The target is a DUF4864 domain-containing protein from Roseobacteraceae: MRIKLMAVLMVGALAGPVQAQVTPPPEAPETAVQGIEDVIANQLDALRDRNVDLAFTYASPMIQRLFGGPENFGRMVSQGYPMVWNNASSRFVAQQDLGARILQQVMIQDATGGLHMLEYAMIQVDGAWKTDGVSVLPLPDVGV

The starting binder is an antibody Fv with heavy and light chains: VH: QITLKESGPTLVKPTQTLTLTCTVSGFDVENYNIHWIRQPPGKALEWLGVIAFFDYKEYNAAFMSRLTITKDNSKNQVVLTMNNMDPVDTATYYCARTELLAHYFDYWGQGTLVTVSS VL: DIQMTQSPSSLSASVGDRVTITCKASQDITSLLAWYQQKPGKAPKLLIYDAVVRYTGVPDRFSGSGYGTDFTFTISSLQPEDIATYFCQQDYDLPNTFGQGTKLEIK

Modelled complex:
Amino acid sequence: MRIKLMAVLMVGALAGPVQAQVTPPPEAPETAVQGIEDVIANQLDALRDRNVDLAFTYASPMIQRLFGGPENFGRMVSQGYPMVWNNASSRFVAQQDLGARILQQVMIQDATGGLHMLEYAMIQVDGAWKTDGVSVLPLPDVGV
Amino acid sequence: QITLKESGPTLVKPTQTLTLTCTVSGFDVENYNIHWIRQPPGKALEWLGVIAFFDYKEYNAAFMSRLTITKDNSKNQVVLTMNNMDPVDTATYYCARTELLAHYFDYWGQGTLVTVSS
Amino acid sequence: DIQMTQSPSSLSASVGDRVTITCKASQDITSLLAWYQQKPGKAPKLLIYDAVVRYTGVPDRFSGSGYGTDFTFTISSLQPEDIATYFCQQDYDLPNTFGQGTKLEIK
């Protein structure tokens, strides 16, 4: 679901100071682009440390517009994805390439020891991977 | 167990206001997007609107002048109000949910048939 | 609004047959399409999301394909319990819109 009107509430352009560069930095091959697993792990670490400002930087532009800022993003994660907010550990399980989107399954253990299967939708924005969606997948019944 | 259930009148007279309640169980309504969708007999499903996190609301433009969706987190309920009902509004009405950051309806209610006639 | 055109409107097939249903979007919706199964008097059930991904617990005989505007839903070997109406849904833009549905019957 895309919520178009929430992005329009960014009235009065958030024009922070533009960092002027006298010369553009040279193209540096030494700067590695973080892979999907690293981006997700770093966002989980940031959330565990309650660094919502850093966690927000890994969110896609659509998610950033939807929530308007790091504090609302943090409230959304704490209330809607408590296993992410209180993540203790994670394991990357499976990946599916859909073209413009890559789905990464992540098993998260929360702080109480509960296991949760999550699916992160990942996109590239200016060469960097960003989280564009998160779903909690039902665990299959065992021994029904 | 995740469930949604629509309740309210099954017969409404033209010009009257319809009020339907979606009662959910197995999750907190505050932490999900709840949508209303209807299906007129023999026709495609029609999306009516959503109430999302932060009480954000979006209505289908075709119905927005007569729709209100509200939420009561303490009762785990979402309420649809639709004014000025007409026989063409006869349909099965569903509530359904999405996760805050997902693009599909993972759980639906059974639906309730609402007939609008004199 | 994004129009979803689904075909066929109804379909009869025998147990074991391969069944194919299509949806066409009036504009590019990337992969943001889902397929649902609905039996009479029952809530719809999600089968496929992101055009191609089976929802957890959905049997392997159900599959989806497509990207952009043209999407296909397939049952590789029809079973008696697959009698239902099937419909697609886009979530690229609001309002969400749905295909008209395909009523599937067993011969």

Every structure and binding change here comes from a computer model, with nothing measured in the lab. Numbering runs sequentially along each chain, and binder residues are marked heavy or light.

At the center of the site, heavy Leu101 in CDR-H3 nestles among the target's Ile63, Phe67, Met76, Tyr81, Gly133 and Val134, and its backbone hydrogen bonds to Tyr81 and Val134. CDR-H1 and CDR-H2 meet the target's helical stretch from Asn72 to Gly80, while CDR-L2 covers its Leu98 and Pro138. Both chains also touch the target's N-terminal segment.

The predicted effect of heavy E99Q + light D91F on binding is favorable, and this variant becomes the parent. Heavy Gln99 sheds a negative charge but keeps the glutamate's contacts with target Ser135 and Val136, including a hydrogen bond to the Val136 backbone. Light Phe91 gives up the aspartate's hydrogen bond to target Met1, and the pose shifts. These contacts do not explain the gain, and neither replacement can claim it alone.

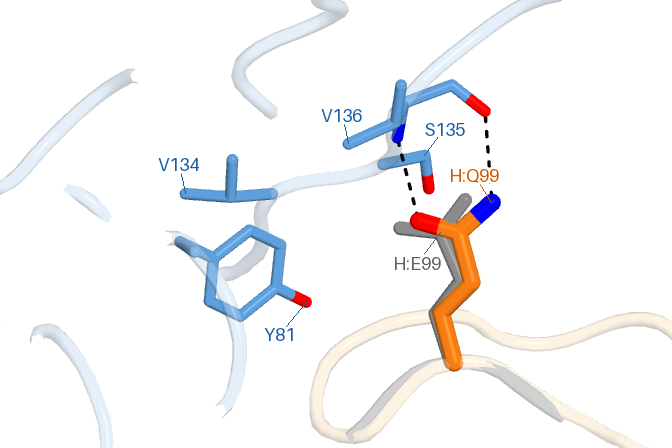
Heavy E99Q beside target Ser135 and Val136, with the old side chain gray, the new one orange and target residues blue. Here and below, any dashes link polar atoms that lie close in one sampled model; only those that persist from model to model count as bonds in the text.

For heavy N31F + heavy Q99E, predicted binding is far lower, so the parent stays. Phenylalanine cannot make the side-chain hydrogen bond that heavy Asn31 offers the target's Gln79 backbone, and heavy Glu99 brings back a charge. Either could hurt, but the modelled complex is too uncertain to reveal new contacts.

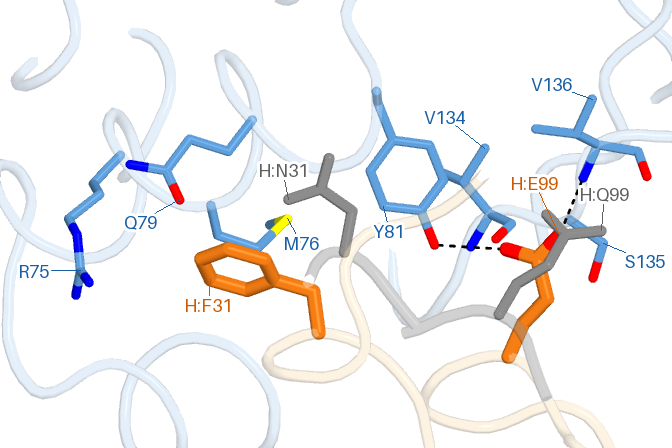
Heavy N31F + heavy Q99E with target Met76, Gln79, Ser135 and Val136.

Assessed against the target, heavy L101M + light L94Q is predicted to bind about as strongly as the parent and is set aside. Heavy Met101 reproduces the leucine's contacts, as a flexible, nonpolar side chain plausibly would. Light Gln94 trades contact with target Arg2 and Ile3 for Lys4 and Leu5, hydrogen bonding to the Lys4 backbone without evident benefit.

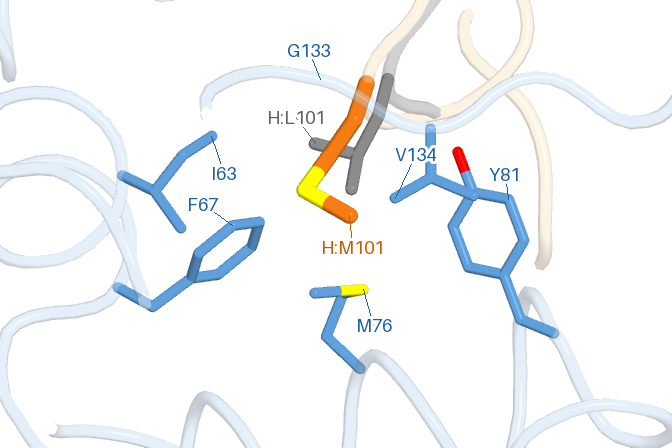
Heavy L101M among target Ile63, Phe67, Met76 and Tyr81.

Introduced into the parent, light V53A gives a predicted affinity that is conserved, and it is not kept. Light Val53 rests on target Leu98, whereas alanine only grazes target Gln96 and Leu103. Neighboring light Val52 picks up the Leu98 contact, which may compensate.

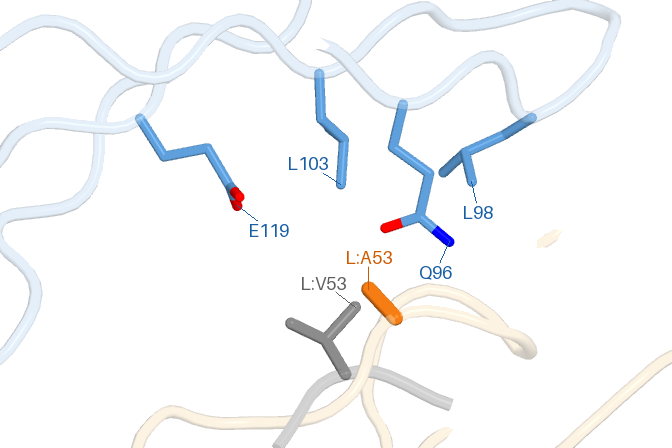
Light V53A near target Gln96, Leu98 and Leu103.

The model flags heavy F54Y + heavy L101D as probably far looser than the parent, which stands. Heavy Asp101 keeps the backbone hydrogen bonds and adds a bond to target Val134, but loses target Ile63, Phe67 and Met76. Heavy Tyr54 also leaves Phe67, while gaining a hydrogen bond to target Arg75. Placing a charge in a hydrophobic pocket is the likelier cost, although the replacements are not tested separately.

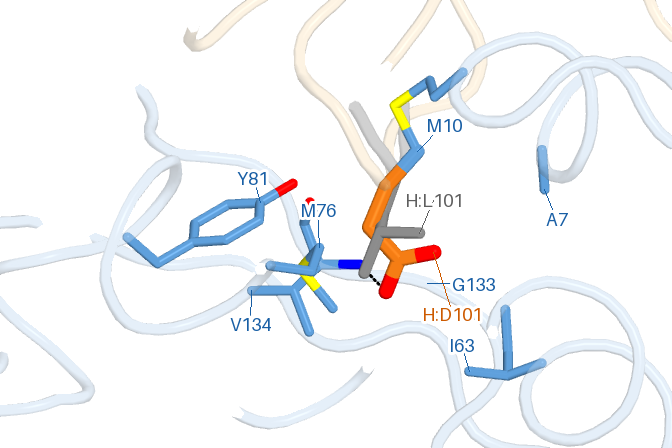
Heavy L101D with target Ile63, Met76, Tyr81 and Val134.

The computed effect of light V53R on binding is neutral, leaving the parent unchanged. Arginine exchanges the valine's contact with target Leu98 for a hydrogen bond to Gln96 and a salt bridge to Glu119. The shifted pose also brings light Asp50 near that glutamate, so repulsion may offset the new attraction.

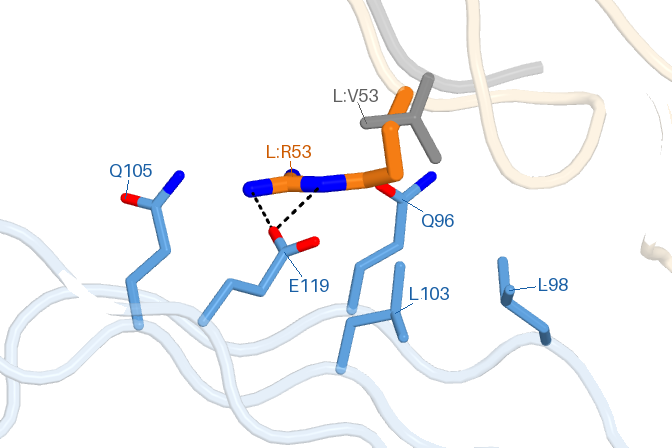
Light V53R near target Gln96, Leu98, Leu103 and Glu119.

For heavy L101Y, modelled binding is lower, and the variant is dropped. Tyrosine still reaches much of the pocket, but it loses target Phe67 and the backbone pairing with target Val134. Heavy Phe54 comes off Phe67 too. The rigid ring seems too bulky for a space that accommodates leucine or methionine.

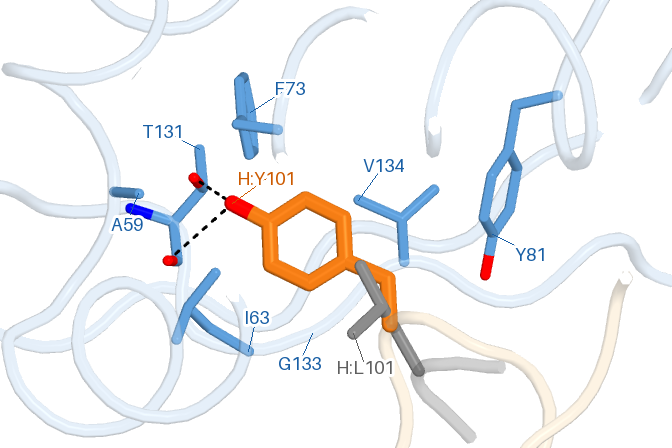
Heavy L101Y among target Ile63, Tyr81, Gly133 and Val134.

When heavy H103R is assessed, it is predicted to bind more strongly than the parent and takes its place. Heavy His103 only brushes target Arg101, while the longer, positively charged arginine forms a salt bridge with target Asp132 in a shifted pose. That attraction may outweigh the nearby like charge of Arg101.

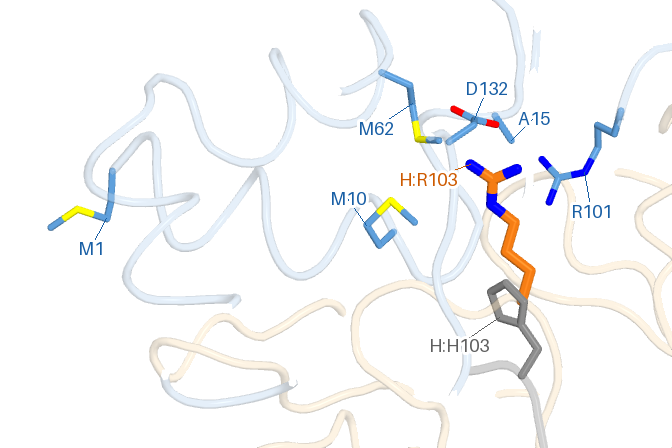
Heavy H103R with target Met62, Arg101 and Asp132.

Introduced into this new parent, light Y92A leaves the expected affinity about the same and is not carried forward. Light Tyr92 has no stable partner on the target, and alanine merely skims target Ala13 and Leu14. The ring appears to contribute little here.

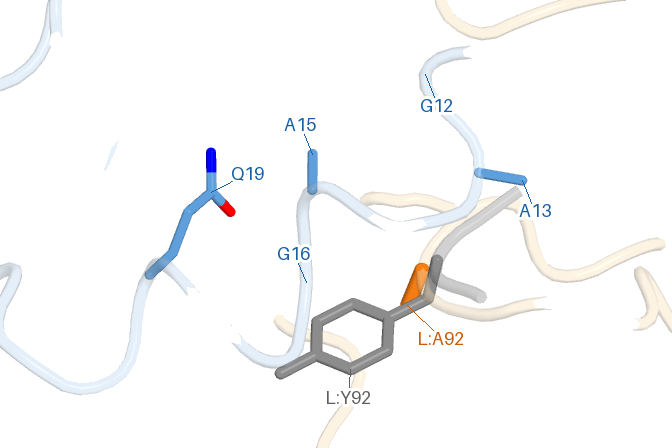
Light Y92A near target Gly12, Ala13 and Ala15.

Heavy Y56F + light N96R is flagged by the prediction as probably indistinguishable from the parent, which is retained. Neither original residue holds a steady contact. Heavy Phe56 now touches target Ala7, and light Arg96 hydrogen bonds to the backbone of target Leu14, but these additions along the N-terminal segment bring no net gain.

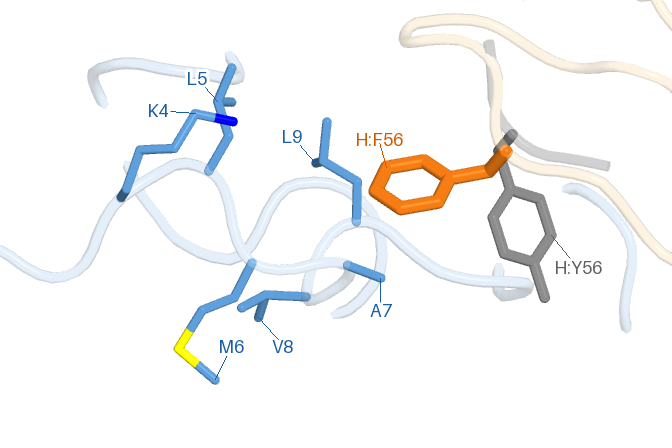
Heavy Y56F beside target residues Lys4 through Leu9.

The effect of heavy H35F on modelled binding is neutral, so the histidine stays. It has no consistent target contact in the parent, whereas heavy Phe35 lies against target Met6, as light Phe91 now does. Again, extra contact with this segment seems to count for little.

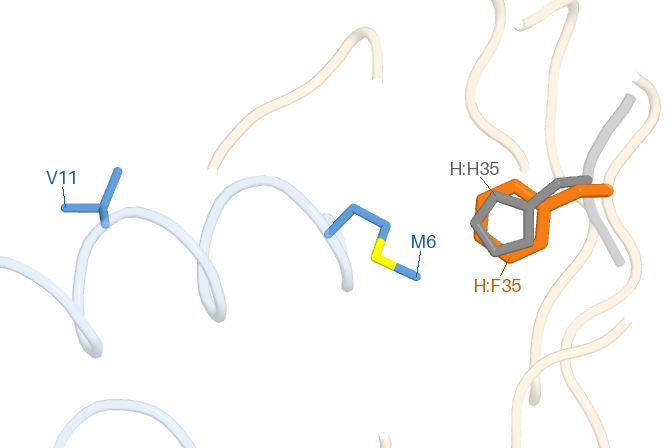
Heavy H35F with target Met6 and Val11.

For heavy F54Q + light V53H, binding is predicted to be lower, and the parent remains. Heavy Phe54 lies against target Phe67, Asn72 and Arg75, while glutamine offers only a hydrogen bond to Asn72. Light His53 swaps target Leu98 for hydrogen bonds to Gln96 and Glu119. Since light position 53 tolerates alanine and arginine, suspicion falls on the glutamine, though this pair cannot settle the matter.

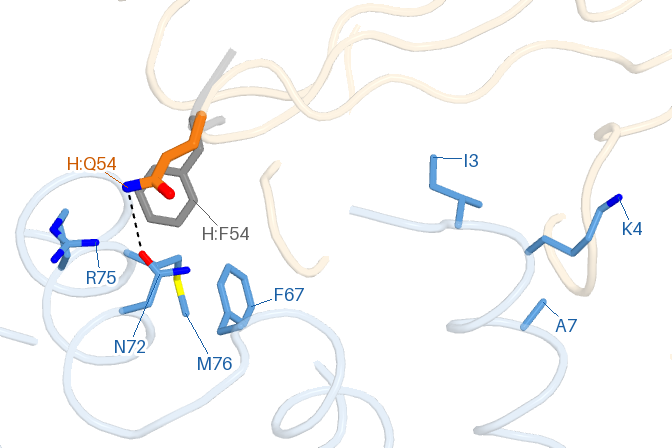
Heavy F54Q near target Phe67, Asn72 and Arg75.

Assessed for binding, the light L94Y variant is expected to hold about as tightly as the parent and is passed over. The pose shifts, but neither leucine nor tyrosine at this CDR-L3 position engages the target steadily, which fits the unchanged result.

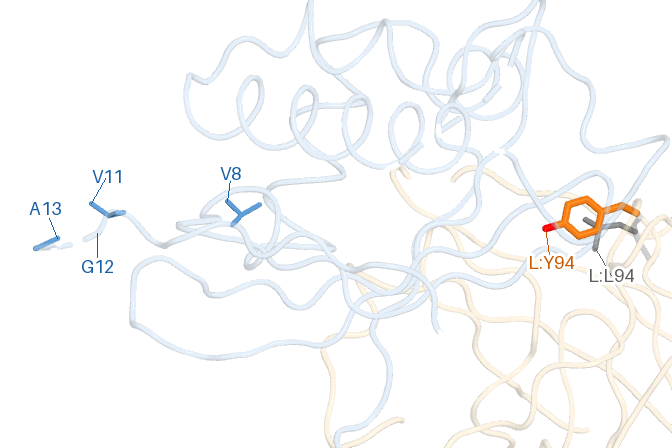
Light L94Y with target Val8, Val11, Gly12 and Ala13.

Introduced together, heavy F54E + light F91D give an improved predicted affinity, making this variant the parent. Heavy Glu54 replaces the ring's packing with a salt bridge to target Arg75, a charge pairing that glutamine cannot supply. The restored light Asp91, like the phenylalanine before it, has no lasting target contact. The new bridge is a plausible cause, but it is not isolated, and the shifted pose also costs heavy Arg103 its bridge to target Asp132.

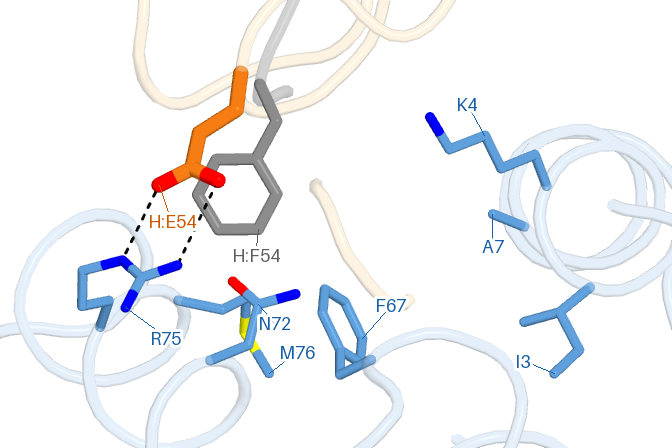
Heavy F54E near target Phe67, Asn72 and Arg75.

The model flags heavy N31L + heavy Y56F as probably looser than the parent, and the pair is discarded. Heavy Leu31 still touches target Gln79 but loses the asparagine's hydrogen bond to its backbone. Heavy Phe56 meets target Ile3, Lys4 and Leu5, where tyrosine had no steady hold. Because heavy Y56F also appears in a neutral variant, the missing hydrogen bond is the more likely cause.

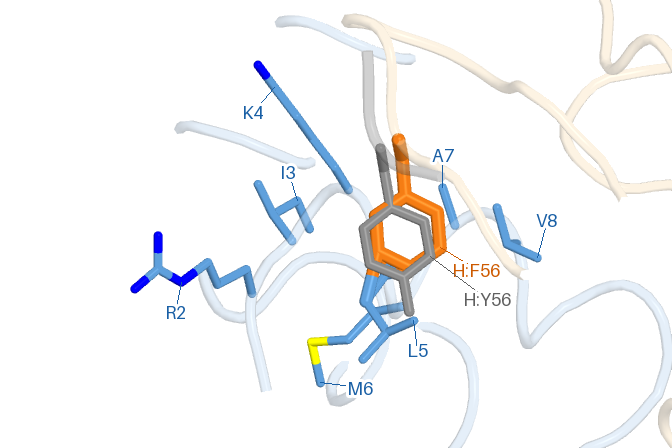
Heavy Y56F beside target residues Arg2 through Val8.

The best design in the series carries heavy F54E + heavy E99Q + heavy H103R, with the light chain back at its starting sequence. Its interface is modelled with confidence, and its predicted binding ranks far above that of the start.

Its sequence is: VH: QITLKESGPTLVKPTQTLTLTCTVSGFDVENYNIHWIRQPPGKALEWLGVIAFEDYKEYNAAFMSRLTITKDNSKNQVVLTMNNMDPVDTATYYCARTQLLARYFDYWGQGTLVTVSS VL: DIQMTQSPSSLSASVGDRVTITCKASQDITSLLAWYQQKPGKAPKLLIYDAVVRYTGVPDRFSGSGYGTDFTFTISSLQPEDIATYFCQQDYDLPNTFGQGTKLEIK

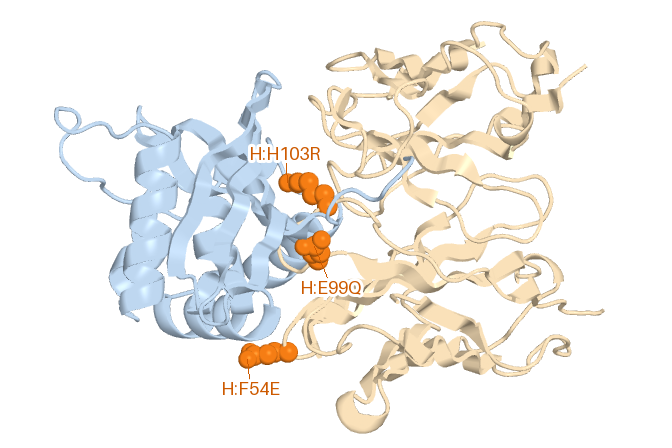
The whole final complex, with the target pale blue, the binder pale orange and side chains that differ from the start as orange spheres.

For this target, the predictions favor a medium-sized, nonpolar side chain at heavy 101, leucine or methionine, that fills the pocket while its backbone pairs with target Val134. Around that anchor, they favor heavy Asn31 bonded to the backbone of target Gln79, heavy Gln99 against target Ser135 and Val136, and an acid at heavy 54 facing target Arg75, although all three preferences rest on paired replacements. Arginine at heavy 103 improves predicted binding on its own, even if its salt bridge is absent from the final complex. Heavy Phe53, Leu100 and Tyr104 and light Tyr49, Asp50, Tyr55 and Thr56 supply further contacts that these variants leave untested.

The predictions argue against a bulky ring at heavy 101, and probably against a negative charge there, a hydrophobic residue at heavy 31 or a neutral amide at heavy 54. They show little reward for adding polar contacts at light 53 or for reaching toward the target's N-terminal segment.